Shaping a minibinder against a UBP-type domain

The surface that the binder covered on its target, a UBP-type domain-containing protein, was built largely from strands and loops. The strands presented tryptophan, phenylalanine and arginine side chains, while the loops offered acidic residues and exposed backbone. All structures and outcomes described here were predicted by computation, and none was checked by experiment.

Target sequence: MAFKVKECEHLNNVTEVGVIEKAECSDCVEMGSNWVHLRKCVDCGYIGCCDSSVNKHATKHFQSKGHPVIVSAEEGENWAWCYNDEIFKRL

Starting binder, 63 residues: GQQQKTKQDQIDQELIQEALKMLKKAMGKKSKKAKEEIIEAVYAAFAPKGPIRVVRRALELLQ

Modelled complex:
């Protein structure tokens, strides 16, 4: 690590979770699997399952698309997180 | 349905105990500022795995 950075450029512009129209992991549904909790990609709106889920679709989305920021897609959960900087932000 | 919700509750309970263990190990006799930084680090560590309420519940149990 070359230096410490206290802020994350990607999180600065994230101020709300937004609307979650359909709370499901579509990739889990397609394969007949289940999830534990859901995340939404800020960059493209993809909804995928969390790292406690067997499939970890949200992390796989980050790994394949490089979209670094998620918000929770769970009711009552208003926060964001950045995969690159590993920083949590309350919204 | 019911089976999926029960499994979700079980995993959340496991995450609560994991977060509680991490908090107990890290907190000790720290300044107020250091405790706040530890709490934020625990939230960040659990964000990929569970809901924010898991860490809140662990903090309640820490008292």
């Amino acid at each position: 690590m070359a230096f410490k950075v206290k802020e994350c450029e990607h999180l600065n512009n994230v101020t709300e979770v937004g609307v979650i129209e359909k709370a499901e992991c579509s990739d889990c549904v397609e394969m007949g699997s289940n999830w534990v909790h859901l995340r939404k990609c800020v960059d493209c709106g993809y909804i995928g399952c969390c790292d406690s889920s067997v499939n970890k679709h949200a992390t796989k989305h980050f790994q394949s698309k490089g979209h670094p920021v998620i918000v929770s897609a769970e009711e009552g959960e208003n926060w964001a997180w950045c995969y690159n900087d590993e920083i949590f932000k309350r919204l | 349905g019911q089976q999926q919700k029960t499994k979700q509750d079980q995993i959340d309970q496991e995450l609560i105990q994991e977060a509680l263990k991490m908090l107990k190990k890290a907190m000790g006799k720290k300044s107020k500022k250091a405790k706040e930084e530890i709490i934020e680090a625990v939230y960040a560590a659990f964000a990929p795995k569970g809901p924010i309420r898991v860490v809140r519940r662990a903090l309640e149990l820490l008292q």

The binder's first helix lay against target W35, V36 and H37, and its second against target W79, W81, F88 and R90. Binder residues 48 to 51 formed a loop whose backbone hydrogen-bonded to target R39, D51 and S52, and the third helix began beside target E77. Each mutant was made from the running best, initially this starting design, and every replacement was in the binder.

The first mutant carried P48→A and P51→D. Against the target, this form was predicted to perform far worse than the running best. In the binder loop, P48 had rested against target D51 and W81, and P51 against target H37 and E77. The mutant could not be placed reliably. Losing both prolines may have slackened the loop, and the new aspartate may have been repelled by target E77.

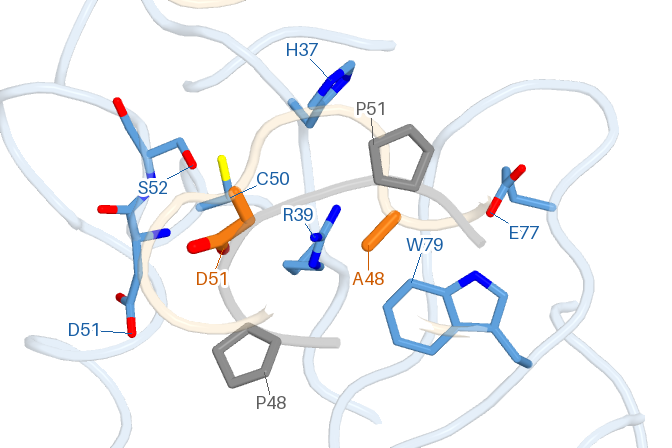
P48→A and P51→D laid onto the earlier pose, with old side chains in gray, new ones in orange, and target residues including H37, D51 and E77 in blue. In every panel, a dashed line is a polar contact in that particular model; the discussion ignores those that don't recur across predictions.

The next mutant combined E40→Y, A47→W and P48→K. Its predicted affinity trailed that of the running best by a wide margin. Binder E40 had formed a salt bridge with target R90, and the small A47 had fitted against target W79 and W81. No dependable arrangement emerged, but tyrosine could not supply the charge, and tryptophan plausibly needed more room than position 47 offered.

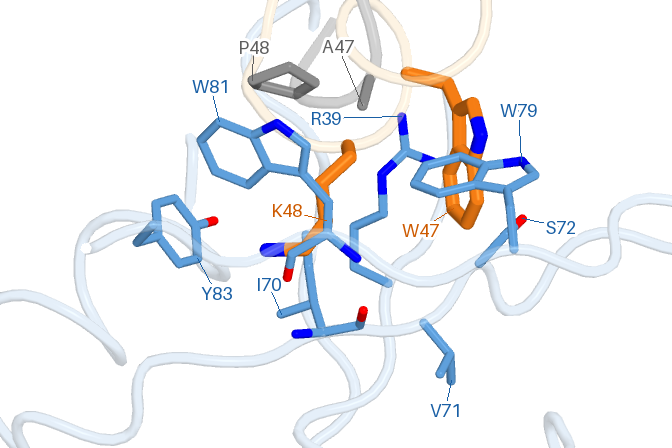
A47→W and P48→K laid onto the earlier pose, near target R39, W79, W81 and Y83.

With K49→H, G50→H and I52→R, the modelled hold of the binder on the target loosened greatly. The backbones of binder K49 and G50 had bonded to target S52 and R39, respectively, while I52 lay against target E77, W79 and F88. The new contacts were uncertain. Histidine may have crowded the turn, or arginine may have suited the aromatic surface less well than a nonpolar side chain.

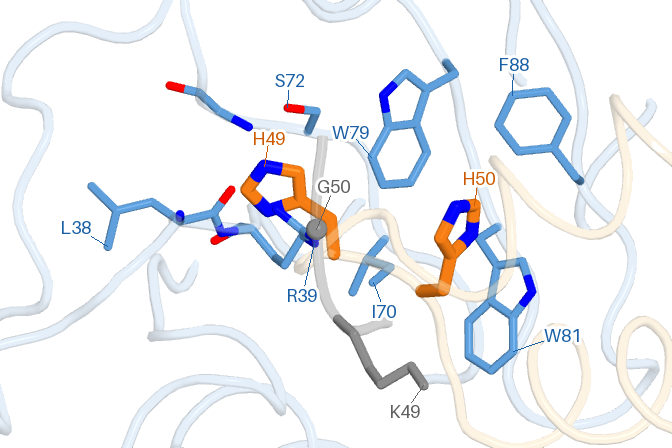
K49→H and G50→H superimposed on the earlier pose, with target R39, W79, W81 and F88.

Once I11→S, E40→Y and P48→Y were made, the binder was expected to grip far more loosely than the running best. Its position on the target became unclear. Serine offered little to replace the hydrophobic contact of binder I11 with target V36, the charge facing target R90 was gone, and a bulky ring replaced the proline beside target W81. Any of these could have contributed.

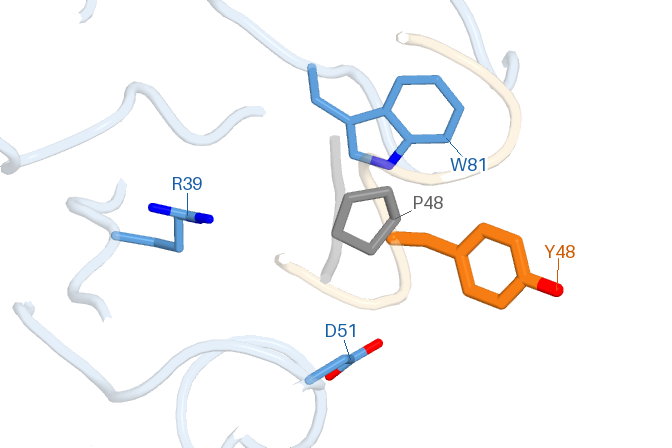
P48→Y with target R39, D51 and W81.

The form bearing L15→H, A47→G and R53→H performed far worse than the running best in the prediction. Binder L15 had only grazed target S52, so the other replacements seemed likelier causes, although no trustworthy complex was available to confirm this. Glycine removed the methyl group that met target W79 and W81, and histidine, being short and mostly neutral, was a poor substitute for the arginine paired with target E77.

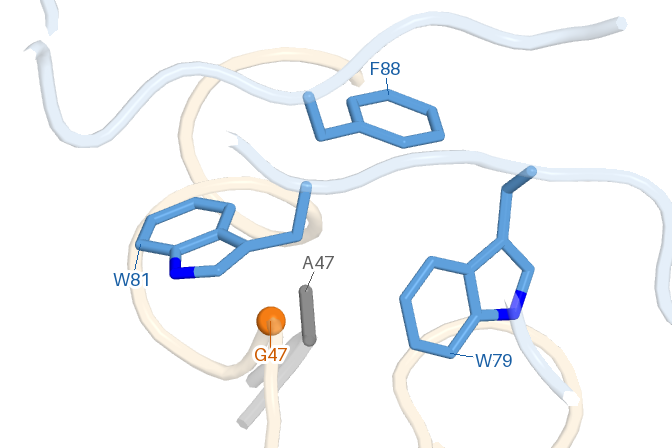
A47→G with target W79, W81 and F88.

The computed affinity conferred by Q8→N and Y43→L exceeded that of the running best. In the first helix, Q8 had bonded to the backbone of target V36 and touched V36 and H37. The shorter asparagine bonded to the backbone of target W35 while still touching V36, and binder Q4 shifted its hydrogen bond from target W35 to N34. In the second helix, leucine kept the tyrosine's contact with target F88 but gave up that with R90. The gain could have come from either helix. Both replacements were carried forward in the new running best.

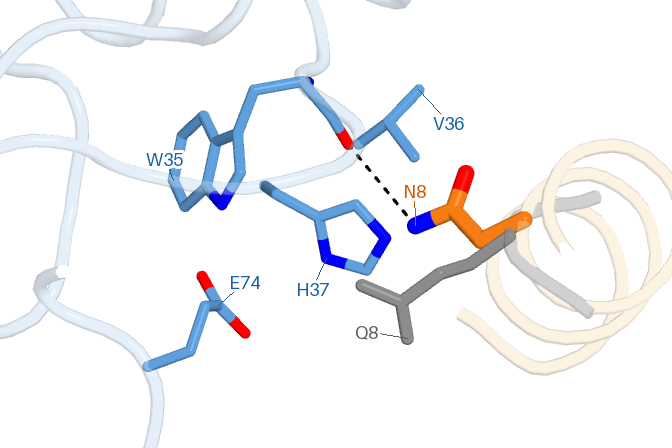
Q8→N with target W35, V36, H37 and E74.

With A44→S, P48→A and P51→D, the predicted hold loosened sharply, and no clear binding mode remained. The backbone of binder A44 had bonded to target W81, which serine could in principle also do. The same proline replacements had appeared in the first mutant, again suggesting that this version of the loop was poorly matched to the target.

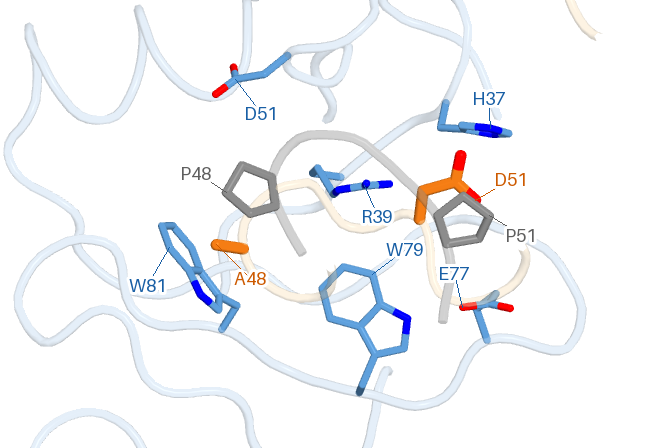
P48→A and P51→D laid onto the earlier pose, near target H37, D51, E77 and W81.

After N8→Q, A44→S and G50→A, the binder was predicted to grip much more loosely than the running best. Restoring glutamine undid the change that had reached target W35, while the other replacements fell at residues whose backbones bonded to target W81 and R39. The new placement was unreliable, and the old contacts did not explain so large a loss from such modest changes.

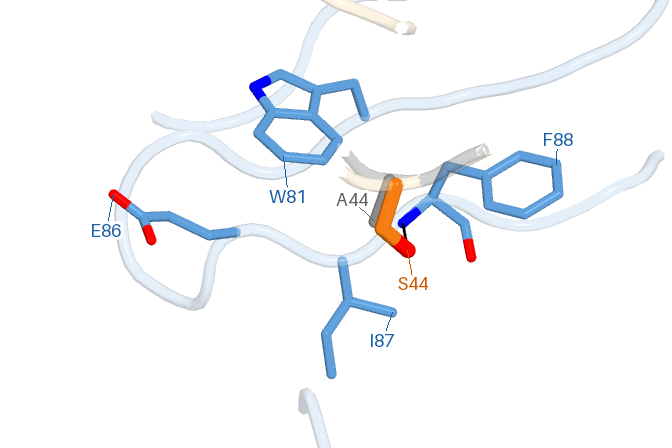
A44→S with target W81, E86, I87 and F88.

Against the target, the form with A44→L and P48→H was computed to perform far worse than the running best. Both original residues had contacted target W81, A44 through its backbone and P48 by packing. The mutant found no definite seat, perhaps because a larger side chain kept the end of the second helix from approaching that tryptophan.

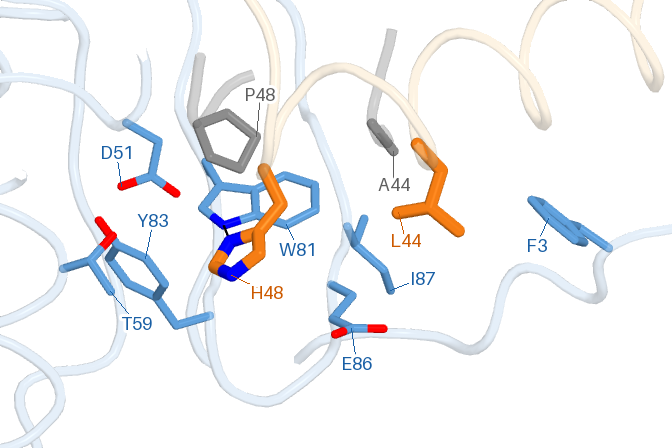
A44→L and P48→H among target residues including D51, W81, Y83 and E86.

The affinity predicted for I11→A, A41→L and P48→K fell far below that of the running best. Alanine shortened the side chain that had covered target V36, leucine added bulk where binder A41 had touched target F3, and lysine replaced the proline beside target D51 and W81. Without a credible bound structure, these effects could not be separated.

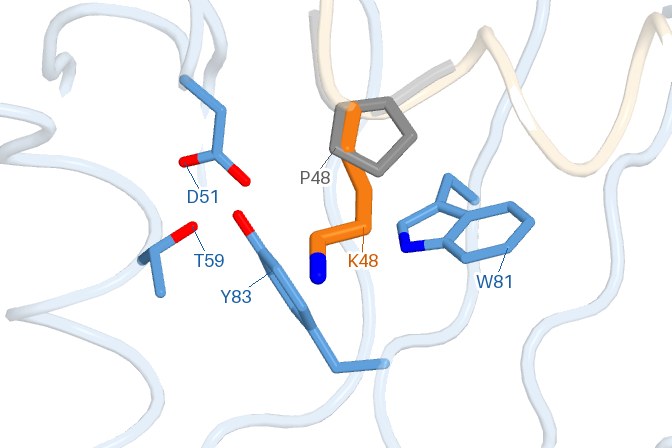
P48→K with target D51, T59, W81 and Y83.

With A44→L and P48→K, the modelled hold weakened greatly, and the new contacts could not be assigned. Leucine at binder position 44 had now fared badly alongside both histidine and lysine at 48. This was consistent with limited space near target W81, although each mutant had also lost the proline.

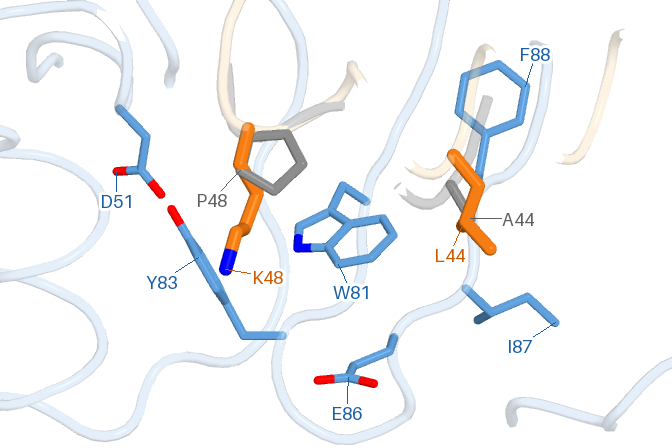
A44→L and P48→K with target D51, W81, Y83 and F88.

Once Q4→M, A44→M and R53→K were made, the expected grip was far looser than that of the running best. Methionine lacked the amide with which binder Q4 could bond to target N34, and position 44 again became bulky. Lysine kept the charge facing target E77 but lacked arginine's broad hydrogen-bonding group. The bound geometry was too uncertain to distinguish among these possible causes.

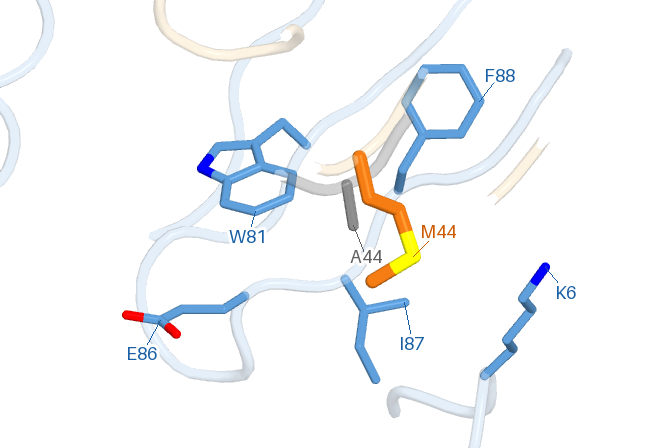
A44→M with target K6, W81, E86, I87 and F88.

The next mutant combined P48→K, G50→A and I52→M. Against the target, it was predicted to perform better than the running best. Binder K48 kept the proline's backbone hydrogen bond to target D51 and its packing against D51 and W81, and it added a salt bridge to D51 and contact with target Y83. Lysine suited this site chemically, with a hydrocarbon stem for the rings and a charged tip for the aspartate. Binder A50 preserved the backbone bond to target R39. M52 stayed against target W79 and F88 and kept its backbone bond to E77, though it no longer packed against that residue. Nearby, binder A47 reached target F88, and the K49 backbone gained a bond to target H37.

All three replacements passed into the running best, and none could be credited alone. Both P48→K and G50→A had appeared in much poorer mutants, so either their earlier companions had done the damage or they depended on this combination.

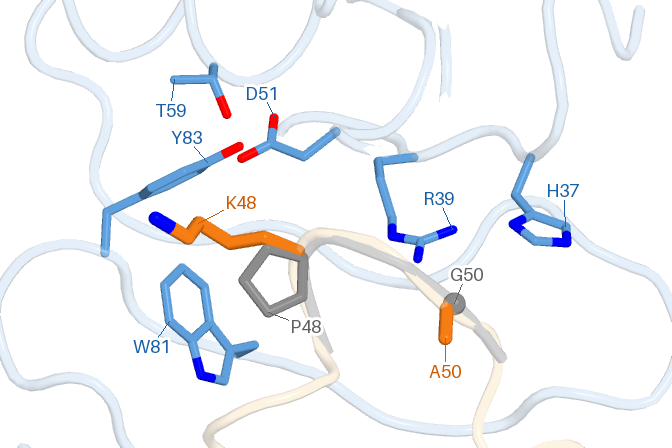
P48→K and G50→A with target H37, R39, D51, W81 and Y83.

The computed affinity conferred by N8→A and A41→E lagged far behind that of the running best. Alanine removed the amide of binder N8, the residue that had bonded to the backbone of target W35. Glutamate introduced a charge at a position that by then had no lasting target contact. No reliable complex was obtained, but the lost hydrogen bond offered the more direct explanation.

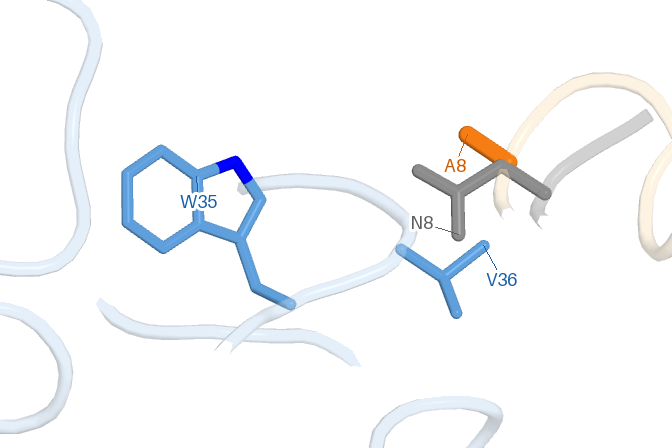
N8→A with target W35 and V36.

With K7→L, I11→V and A34→T, the predicted hold loosened. Binder positions 7 and 34 made no persistent contact before or after, and V11 still touched target V36. However, the bond from binder N8 to target W35 disappeared as binder Q4 took up that backbone, and the salt bridge from binder K48 to target D51 was lost. The smaller valine may have let the first helix shift, though indirect effects of the other replacements remained possible.

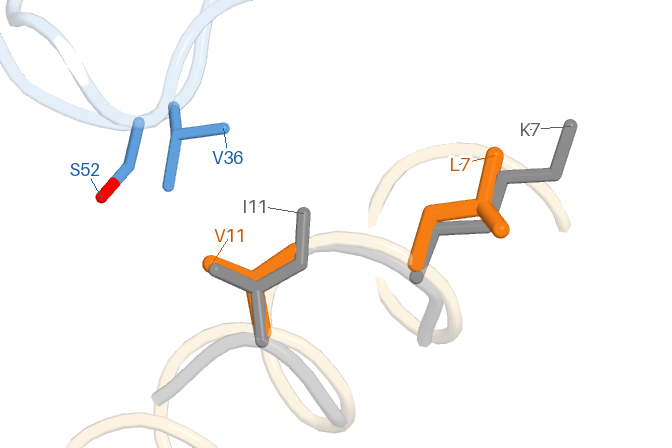
K7→L and I11→V with target V36 and S52.

Once K5→R and A41→E were made, the binder was expected to grip about as tightly as the running best, which was retained. Neither position engaged the target steadily in either form. Since glutamate at 41 was tolerated here, N8→A became the likelier cause of the earlier loss.

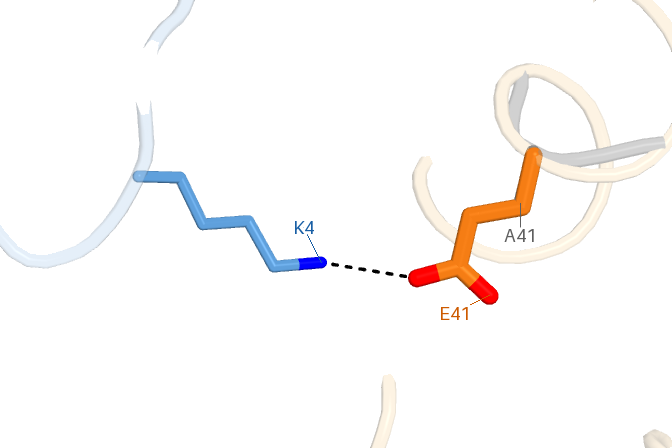
A41→E with target K4.

The form carrying N8→Q, A41→E and M52→I was predicted to perform far worse than the running best, and it could not be positioned with confidence. Binder N8 had engaged target W35 and V36, and M52 had covered target W79 and F88. Glutamine and isoleucine had both served in the starting design, so any cost probably depended on context. The branched isoleucine, for example, may have fitted the altered loop less well than flexible methionine.

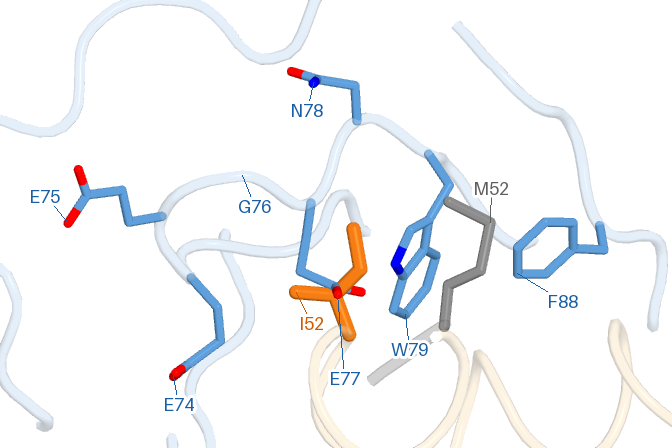
M52→I laid onto the earlier pose, near target E77, W79 and F88.

The best design overall therefore carried Q8→N, Y43→L, P48→K, G50→A and I52→M. It was predicted to bind far better than the starting design, and its interface was modelled with confidence.

Final binder: GQQQKTKNDQIDQELIQEALKMLKKAMGKKSKKAKEEIIEAVLAAFAKKAPMRVVRRALELLQ

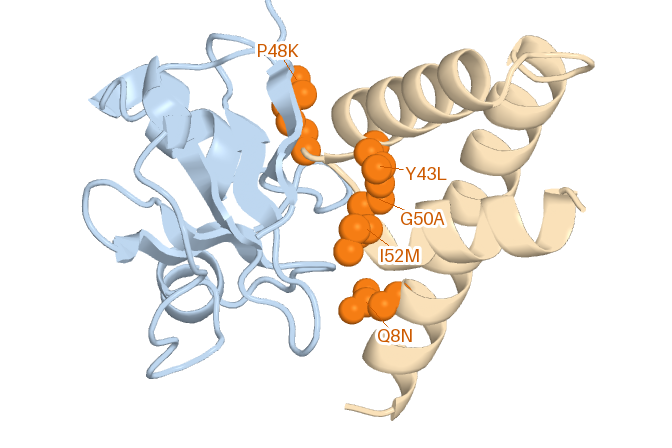
The whole final complex, with the target in pale blue, the binder in pale orange, and side chains that differ from the start as orange spheres.

The predictions favored a binder whose backbone, from position 44 to 53, lay close enough to hydrogen-bond with target H37, R39, D51, S52, E77 and W81. The preferred side chains were small alanines at 44 and 47, proline at 51, and arginine at 53 opposite target E77. Lysine at 48, paired with target D51, was favored together with alanine at 50 and methionine at 52 against target W79 and F88. Around this core, the best design placed a short amide at binder position 8 beside the backbone of target W35, isoleucine at 11 against target V36, leucine at 43 against target F88, and glutamate at 40 opposite target R90.

The predictions disfavored mutants that added bulk at binder position 44 or 47, put histidine at 50 or an acid at 51, charged position 52, shortened 11, or removed the amide at 8. Because every mutant combined replacements, these preferences were best supported for sets of residues rather than for any position alone.